The target was a SpoVT-AbrB domain-containing protein from a Candidatus Woesearchaeota archaeon.

Target sequence: MKQKKAEKLLSAQKSGGFLTCPVCNKEEMERRKDIMEQDGIEFEAYRCSNCGEEIMTMKQLKVLAGKYRKLRNAKDITFAKWGNSIAVRIPSDIADEFSISAGTHGTLTKDKDGIKIIPT

Starting minibinder sequence: EEILFRLRNKSLYRELFRFLEEEAKDEDGTVKKSKSAEELRRLKARLREEDGMSEENVEKVVRVIREEFSE

Computed backbone of the complex, before any changes:
């Protein structure tokens, strides 16, 4: 019995625009945006307004994985106040990749997408 | 046929993505190989226990994500 319910839930994937909620069987699932908060990555899933179940399809999973692939070298940083200025900590793996240590000289420039730091 | 995944625990999927992302970066086989295998086993077990996913579907999920990270 439990195995059949789990298999029905997983095999309730259906082609077409809407899915009937496999948990409650009362409402169609709605497409909803959600976010992986720790990484700031938005993704699409289905959610039942009746029971609150949230479900992702394999296609949606692949899209989310692709977003993670594109951001695999990105790091989450926090700006900090240092006296009258703003500082950011450079993660050690990035510093090592660019041979940055205490005392390393560089230039800081801005562009339309952000701030660029080029060690010299 | 489309496989559906319950998102009861978003952090579990985040852990899986990050693990497989790290695995893809570390192709050369580091000192962490045995620890990595154990961690993946734990993640797979959690997918089965918390999301009710069959072993077959767990392996398919892992394979699909690995393929995505290999590109």
């Amino acid at each position: 019995m439990k195995q059949k319910k789990a298999e029905k839930l997983l095999s309730a994937q259906k082609s077409g625009g809407f899915l009937t909620c496999p948990v409650c069987n009362k409402e169609e699932m709605e497409r909803r945006k959600d976010i992986m908060e720790q990484d700031g990555i938005e993704f699409e899933a289905y959610r039942c307004s009746n029971c609150g179940e949230e479900i992702m399809t394999m296609k949606q999973l692949k899209v989310l994985a692709g977003k993670y692939r594109k951001l695999r070298n990105a790091k989450d940083i926090t700006f900090a106040k240092w006296g009258n200025s703003i500082a950011v900590r450079i993660p050690s793996d990035i510093a090592d990749e660019f041979s940055i240590s205490a005392g390393t000289h560089g230039t800081l420039t801005k562009d339309k997408d952000g701030i660029k730091i080029i060690p010299t | 046929e489309e496989i559906l995944f319950r998102l009861r625990n978003k952090s579990l999927y985040r852990e899986l993505f990050r693990f497989l992302e790290e695995e893809a970066k570390d192709e050369d086989g580091t000192v962490k190989k045995s620890k990595s295998a154990e961690e993946l086993r734990r993640l797979k077990a959690r997918l089965r226990e918390e999301d009710g996913m069959s072993e077959e579907n767990v392996e398919k999920v892992v394979r699909v994500i690995r393929e995505e990270f290999s590109e």

All structures and effects on binding described here were predicted by a model, and none was measured in a laboratory.

## Design 1: K25N and I65E

We began with K25N and I65E. In the binder, Lys25 grazed target Arg72, and Ile65 rested against target Leu61. The result was a far poorer predicted binder, with no reliable placement on the target. Putting a charge against a leucine was the likelier cause, though the two swaps were not separated.

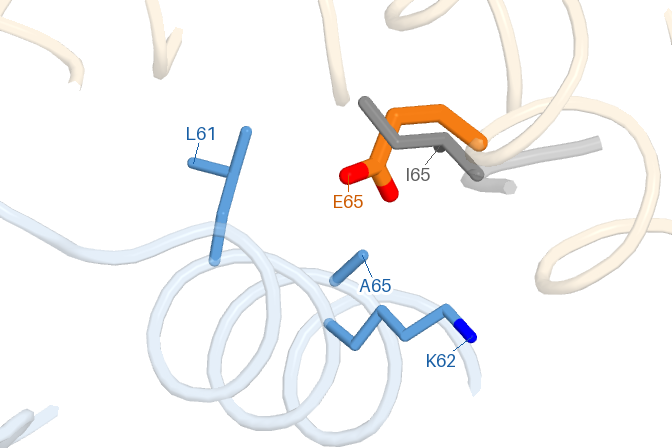
I65E near target Leu61, Lys62 and Ala65, with the old side chain gray, the new one orange and target residues blue. Dashes in these pictures mark polar contacts in a single prediction; the text follows the consensus of the predictions, so the two can differ.

## Design 2: R14H and F17M

Next came R14H and F17M, in the binder's first helix. Arg14 had a salt bridge to target Asp39, while Phe17 lay against target Met36, Leu61, Leu64, Ala65 and Tyr68. Computed binding hardly moved, so the parent sequence stayed. His14 hydrogen-bonded to target Gln38 and Asp39, and Met17 still covered part of the hydrophobic patch, perhaps enough to compensate.

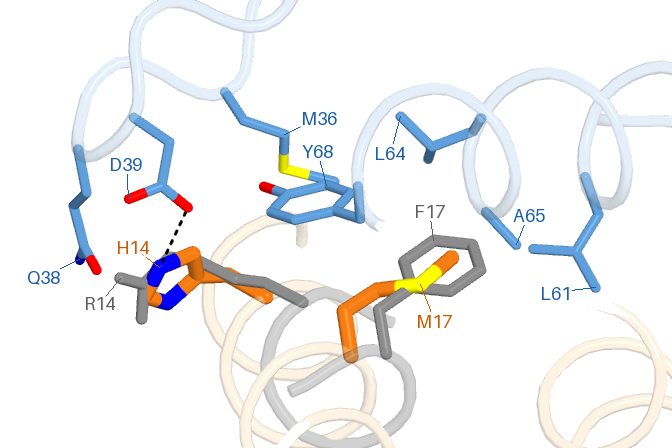
R14H and F17M with target Gln38, Asp39, Leu64 and Tyr68.

## Design 3: E21T, A24V and V64L

Before E21T, A24V and V64L, binder Glu21 and, faintly, Ala24 touched target Arg72, and Val64 met target Met58 and Lys62. This design was inferior by the score. Thr21 bonded to Arg72 through its backbone, Val24 had no lasting contact, and Leu64 also reached target Leu61. These contacts did not explain the decline.

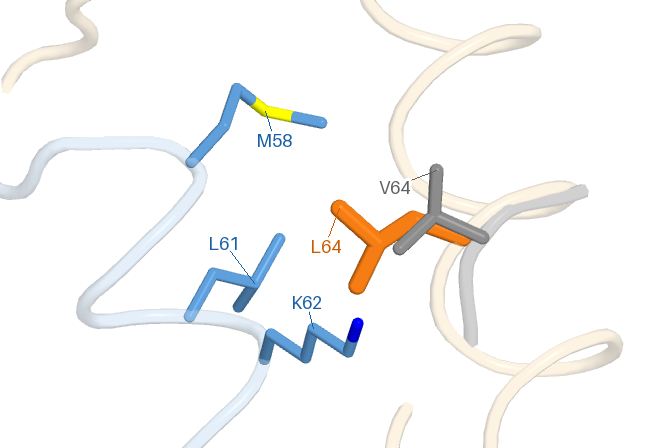
V64L beside target Met58, Leu61 and Lys62.

## Design 4: L4R and K25M

L4R changed a binder strand residue lying against target Gln13, Leu19, Ile55 and Thr57, and K25M replaced the lysine near target Arg72. By the score, it was a draw. Arg4 met target Phe18 and Ile55, and Met25 leaned on Arg72. Arginine's long hydrocarbon stem may have stood in for leucine.

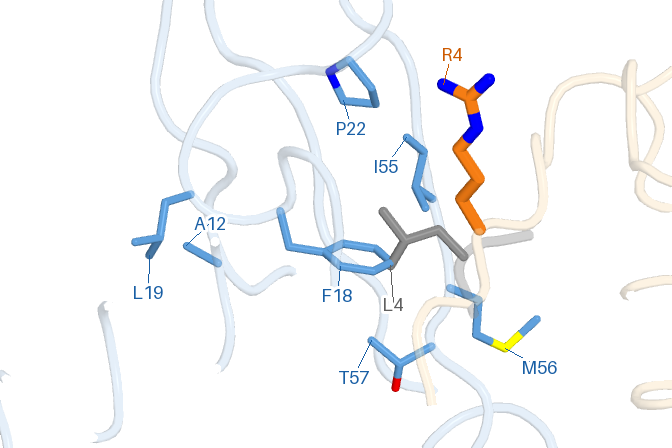
L4R among target Phe18, Leu19, Ile55 and Thr57.

## Design 5: R6N and K10F

Now consider R6N and K10F. Binder Arg6 formed a salt bridge with target Glu53, as Lys10 did with target Asp34 and Glu37. Computed binding went down. Asn6 hydrogen-bonded to Glu53 and Phe10 touched target Met36, Phe43 and Glu54, but those salt bridges were gone, suggesting that this acidic region preferred positive partners.

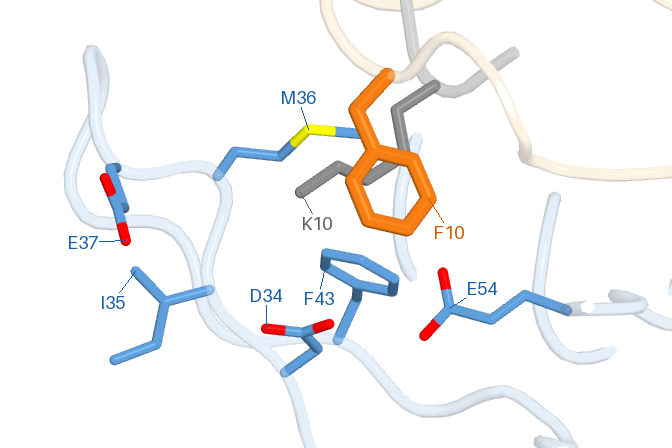
K10F with target Asp34, Met36, Glu37 and Phe43.

## Design 6: E2P and I3P

E2P and I3P altered the binder's opening loop, where both old residues hydrogen-bonded to target Gln13 and Met58. The pair was predicted neither to stabilize nor to destabilize the complex. Pro2 made no lasting contact and Pro3 simply rested on Met58, so the loop's hydrogen bonds seemed to contribute little.

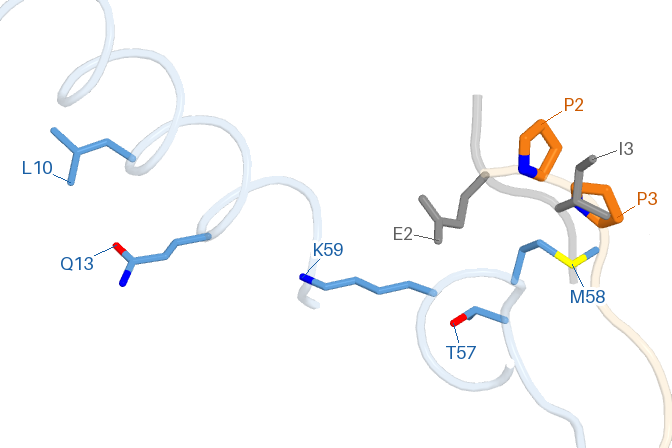
E2P and I3P near target Gln13, Met58 and Lys59.

## Design 7: E2D and K60R

E2D shortened the binder glutamate touching target Gln13, Met58 and Lys59, while K60R replaced a lysine that brushed Met58. Computed binding held level. Neither new residue engaged the target consistently, another hint that Glu2's contacts were dispensable.

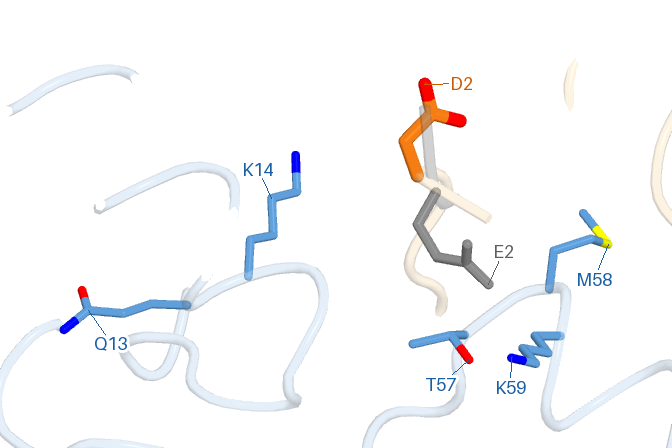
E2D beside target Gln13, Met58 and Lys59.

## Design 8: E2Q and Y13D

E2Q changed that glutamate again, alongside Y13D in the binder's first helix, where Tyr13 only skimmed target Met36. This design was far inferior by the score, and its bound position was uncertain. Since position 2 had tolerated other swaps, suspicion fell on Asp13, which may have disturbed the binder's fold or brought a charge too near hydrophobic surface.

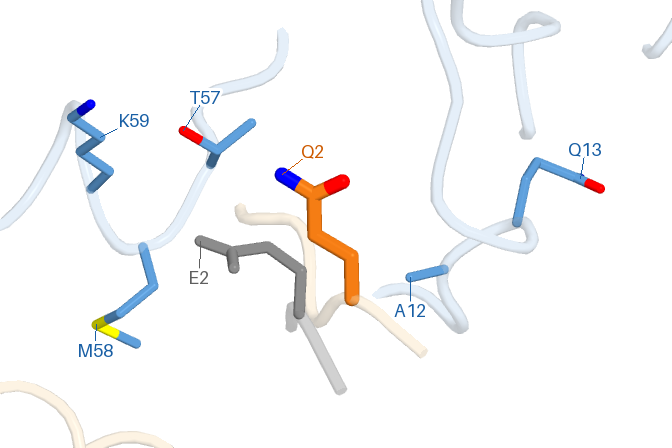
E2Q with target Gln13, Thr57, Met58 and Lys59.

## Design 9: I3V and M53Q

Then came I3V and M53Q. Binder Ile3 touched target Gln13 and Met58, whereas Met53 sat in a binder loop without a regular target partner. We got a comparable predicted binder. Val3 kept the backbone bond and packing with Met58, which probably sufficed, and Gln53 stayed out of the interface.

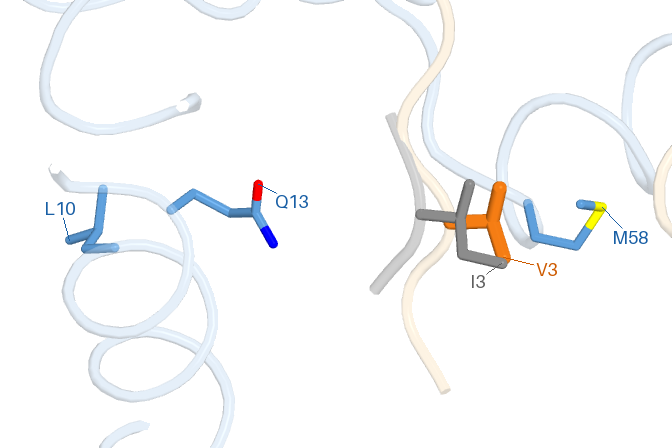
I3V near target Leu10, Gln13 and Met58.

## Design 10: F5Y, Y13M and M53Y

This design combined F5Y, Y13M and M53Y. Binder Phe5 paired its backbone with target Met56 and nestled against Met56, Met58 and Leu61; Tyr13 grazed target Met36, and binder Met53 was unengaged. Computed binding was about unchanged. Tyr5 kept the pairing and the Met58 contact, Met13 settled on Met36, and Tyr53 remained unengaged. Unlike aspartate, methionine may have preserved the hydrophobic bulk needed at position 13.

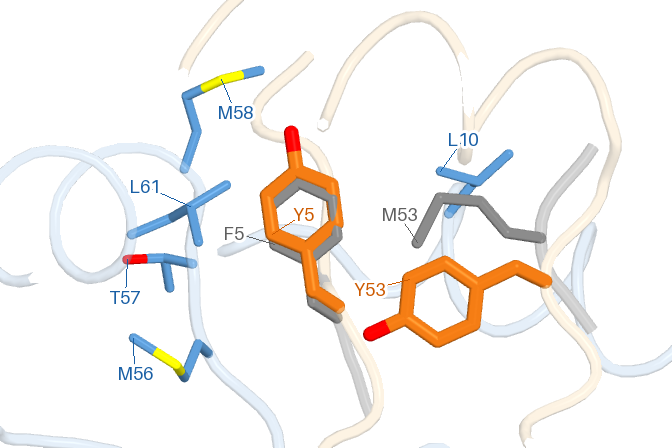
F5Y and M53Y, shown with target Met56, Met58 and Leu61.

## Design 11: K10R, K25A and V64T

The parent sequence was still the starting one when it received K10R, K25A and V64T. Binder Lys10 bridged to target Asp34 and Glu37, Lys25 brushed target Arg72, and Val64 met target Met58 and Lys62. Together the swaps were predicted to stabilize the complex, and this became the parent sequence.

Arg10 kept the Asp34 bridge but not the one to Glu37, and Ala25 and Thr64 had the same partners as before. Elsewhere, binder Leu4 gained target Pro22, and binder Leu7 gained target Ala45 and Ile55. Closer seating of the strand may have helped, but no single swap could take the credit.

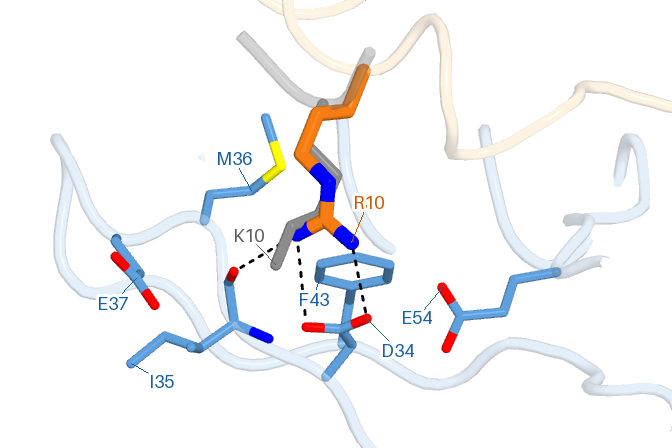
K10R among target Asp34, Ile35, Met36 and Glu37.

## Design 12: E21N and E71Q

E21N and E71Q each removed a negative charge. Binder Glu21 lay against target Arg72 and bonded to it through the backbone, and Glu71 touched target Arg69. Computed binding went up, and both swaps joined the parent sequence. Asn21 added side-chain hydrogen bonds to Arg72 and the backbone of target Tyr68, while Gln71 kept its contact. An amide can both donate and accept hydrogen bonds, making Asn21 the plausible, though unproven, contributor.

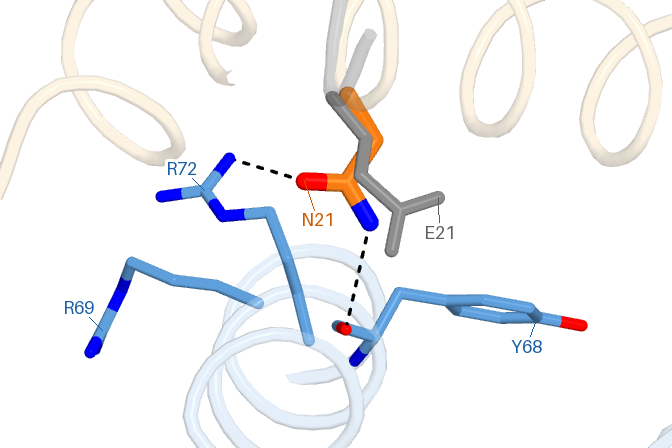
E21N beside target Tyr68, Arg69 and Arg72.

## Design 13: N57T and F69A

N57T and F69A took us to the binder's third helix. Asn57 skimmed target Glu7, and Phe69 covered target Ala65, Tyr68 and Arg69. This was a poorer predicted binder than the new parent sequence. Thr57 had no regular partner, and Ala69 retained only a backbone bond to target Arg72. Losing the ring probably left that patch exposed.

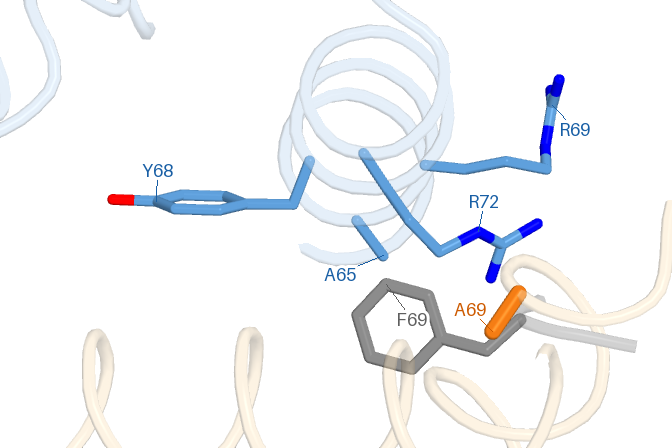
F69A with target Ala65, Tyr68, Arg69 and Arg72.

## Design 14: R6K, M53N and F69Y

What about R6K, M53N and F69Y? Binder Arg6 now only brushed target Glu53, Glu54 and Ile55, binder Met53 was unengaged, and Phe69 covered the patch just described. Computed binding went down sharply. Tyr69 kept the ring's contacts, Lys6 touched lightly, and Asn53 stayed clear. Binder Leu7 lost target Ala45 and Ile55, and Arg10 lost its bond to target Ile35, but the contacts did not account for so large a fall.

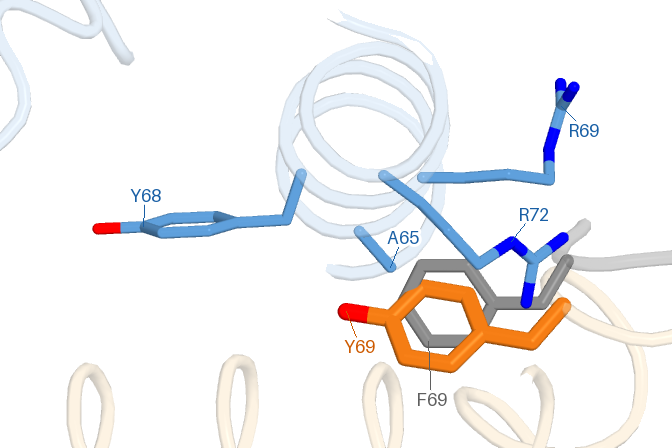
F69Y near target Ala65, Tyr68, Arg69 and Arg72.

## Design 15: E2P, E68T and F69A

F69A returned with E2P and E68T, again removing the ring from the target helix. Binder Glu2 touched target Thr57, and Glu68 lay on target Ala65 and Gly66 while bridging to Arg69. The combination was predicted to destabilize the complex. Pro2 kept its contact, but Thr68 held only Ala65, and Ala69 only its backbone bond. Lost packing and charge pairing along that helix were the likely costs.

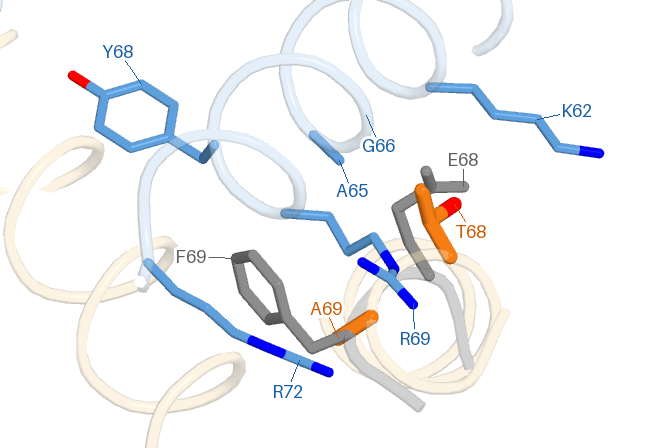
E68T and F69A beside target Ala65, Gly66, Tyr68 and Arg69.

## Design 16: E1W, F5R and R6Y

Back at the binder's other end came E1W, F5R and R6Y. Glu1 and Arg6 touched the target only lightly, but Phe5 sat among target Met56, Thr57, Met58 and Leu61. By the score, this design was greatly inferior. Trp1 found target Thr57, and Tyr6 found target Ala6, Glu53 and Ile55. Arg5 kept the backbone pairing but otherwise met only Met58, and its charge probably suited that greasy site badly.

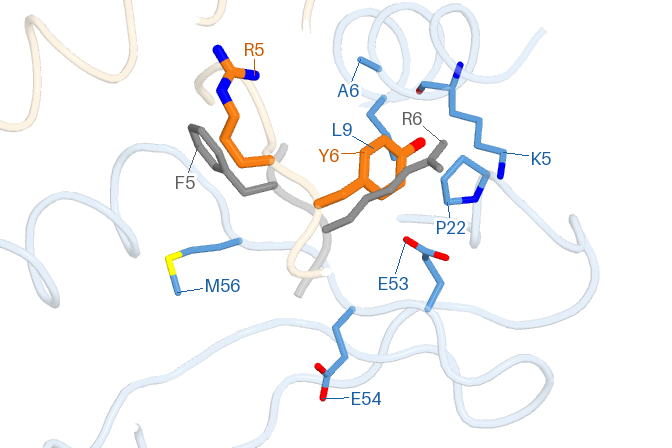
F5R and R6Y with target Ala6, Glu53, Met56 and Met58.

## Design 17: R10K and R48I

R10K restored the original lysine where binder Arg10 engaged target Asp34, Ile35 and Met36, and R48I changed a second-helix residue with no lasting target contact. A much poorer predicted binder emerged. Lys10 recovered its original contacts, but binder Phe5 lost target Thr57, and Leu7 again lost target Ala45 and Ile55. Arginine may have helped seat the strand, or Ile48, still outside the interface, may have disturbed the fold.

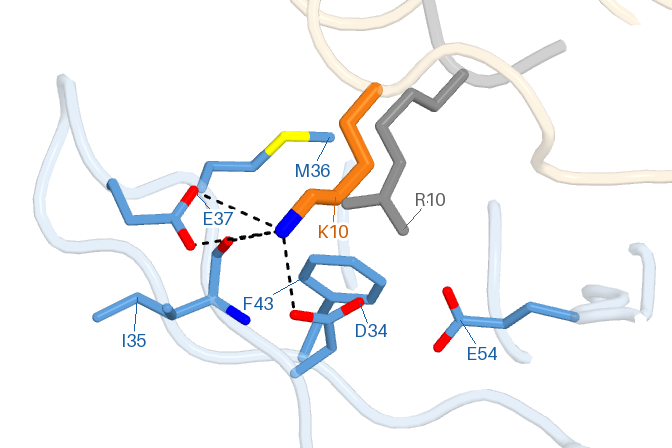
R10K among target Asp34, Met36, Glu37 and Phe43.

## Design 18: E1Q, I3P and T30G

E1Q, I3P and T30G all fell in binder loops. Glu1 grazed target Ser11, Ile3 shared a backbone bond with target Met58, and Thr30 had no regular partner. Computed binding stayed about level. Gln1 and Gly30 were unengaged, and Pro3, lacking a backbone amide hydrogen, lost the bond but still rested on Met58. Once again, the opening loop appeared forgiving.

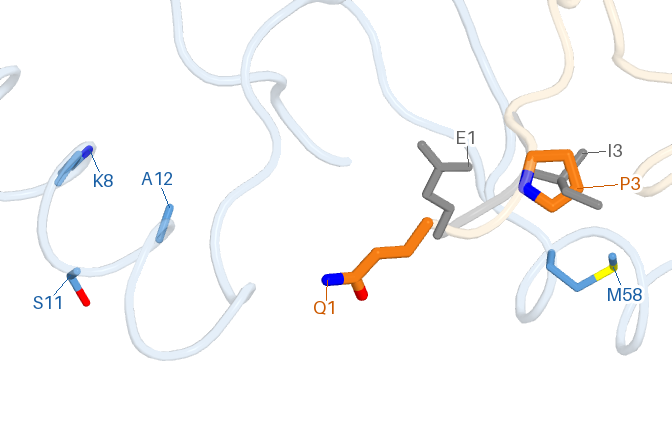
E1Q and I3P near target Lys8, Ser11, Ala12 and Met58.

## Design 19: F17W and N21I

F17W enlarged the binder ring lying on target Leu61, Leu64, Ala65 and Tyr68, and N21I replaced the amide bonded to target Tyr68 and Arg72. The swaps were predicted to destabilize the complex severely. Trp17 lost Ala65, and Ile21 touched its neighbors without hydrogen bonds. The missing bonds, an oversized ring or both could have been responsible.

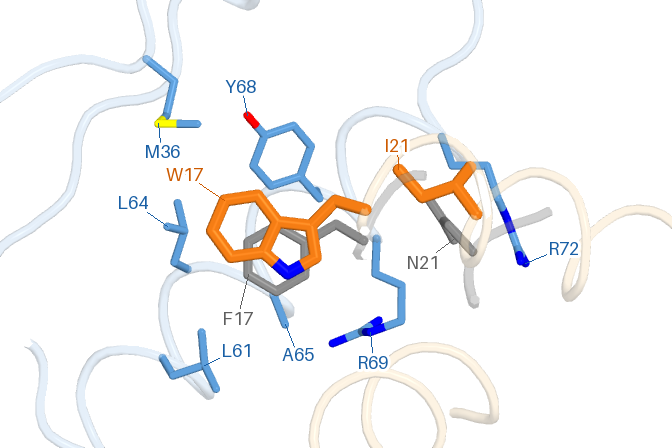
F17W and N21I with target Leu61, Ala65, Tyr68 and Arg72.

## What the predictions favored

The best overall was design 12, a far better predicted binder than the start, with a confidently modelled interface. It carried K10R, E21N, K25A, V64T and E71Q.

Final sequence: EEILFRLRNRSLYRELFRFLNEEAADEDGTVKKSKSAEELRRLKARLREEDGMSEENVEKVVRTIREEFSQ

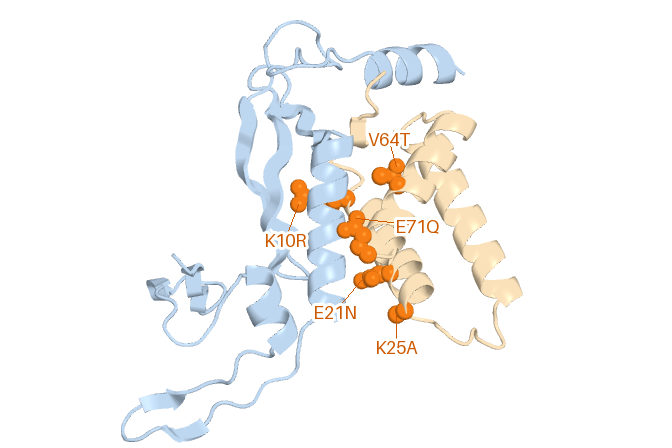
The final complex, with the target pale blue, the binder pale orange and side chains that differ from the start as orange spheres.

So what did this target want? The predictions favored backbone pairing of binder Phe5 and Leu7 with target Met56 and Glu54, supported by hydrophobic side chains at binder positions 4, 5 and 7, although arginine passed at 4. Binder Phe17, Ile65 and Phe69 covered the target helix from Leu61 to Arg69, and position 13 accepted tyrosine or methionine.

Around that core, they favored complementary polar groups: binder Arg8, Arg10 and Arg14 facing target Glu53, Asp34 and Asp39, binder Glu68 facing target Arg69, and a short amide at binder position 21 reaching target Tyr68 and Arg72. The binder's first three residues had room to vary.

The things to avoid, all inferred from combined swaps, were charges at binder positions 5, 13 and 65, loss of the positive charge at 10, alanine at 69, and tryptophan at 17 together with isoleucine at 21. Even conservative swaps, to tyrosine at 69 or back to lysine at 10, appeared in far poorer predicted binders, leaving phenylalanine and arginine as the favored choices there.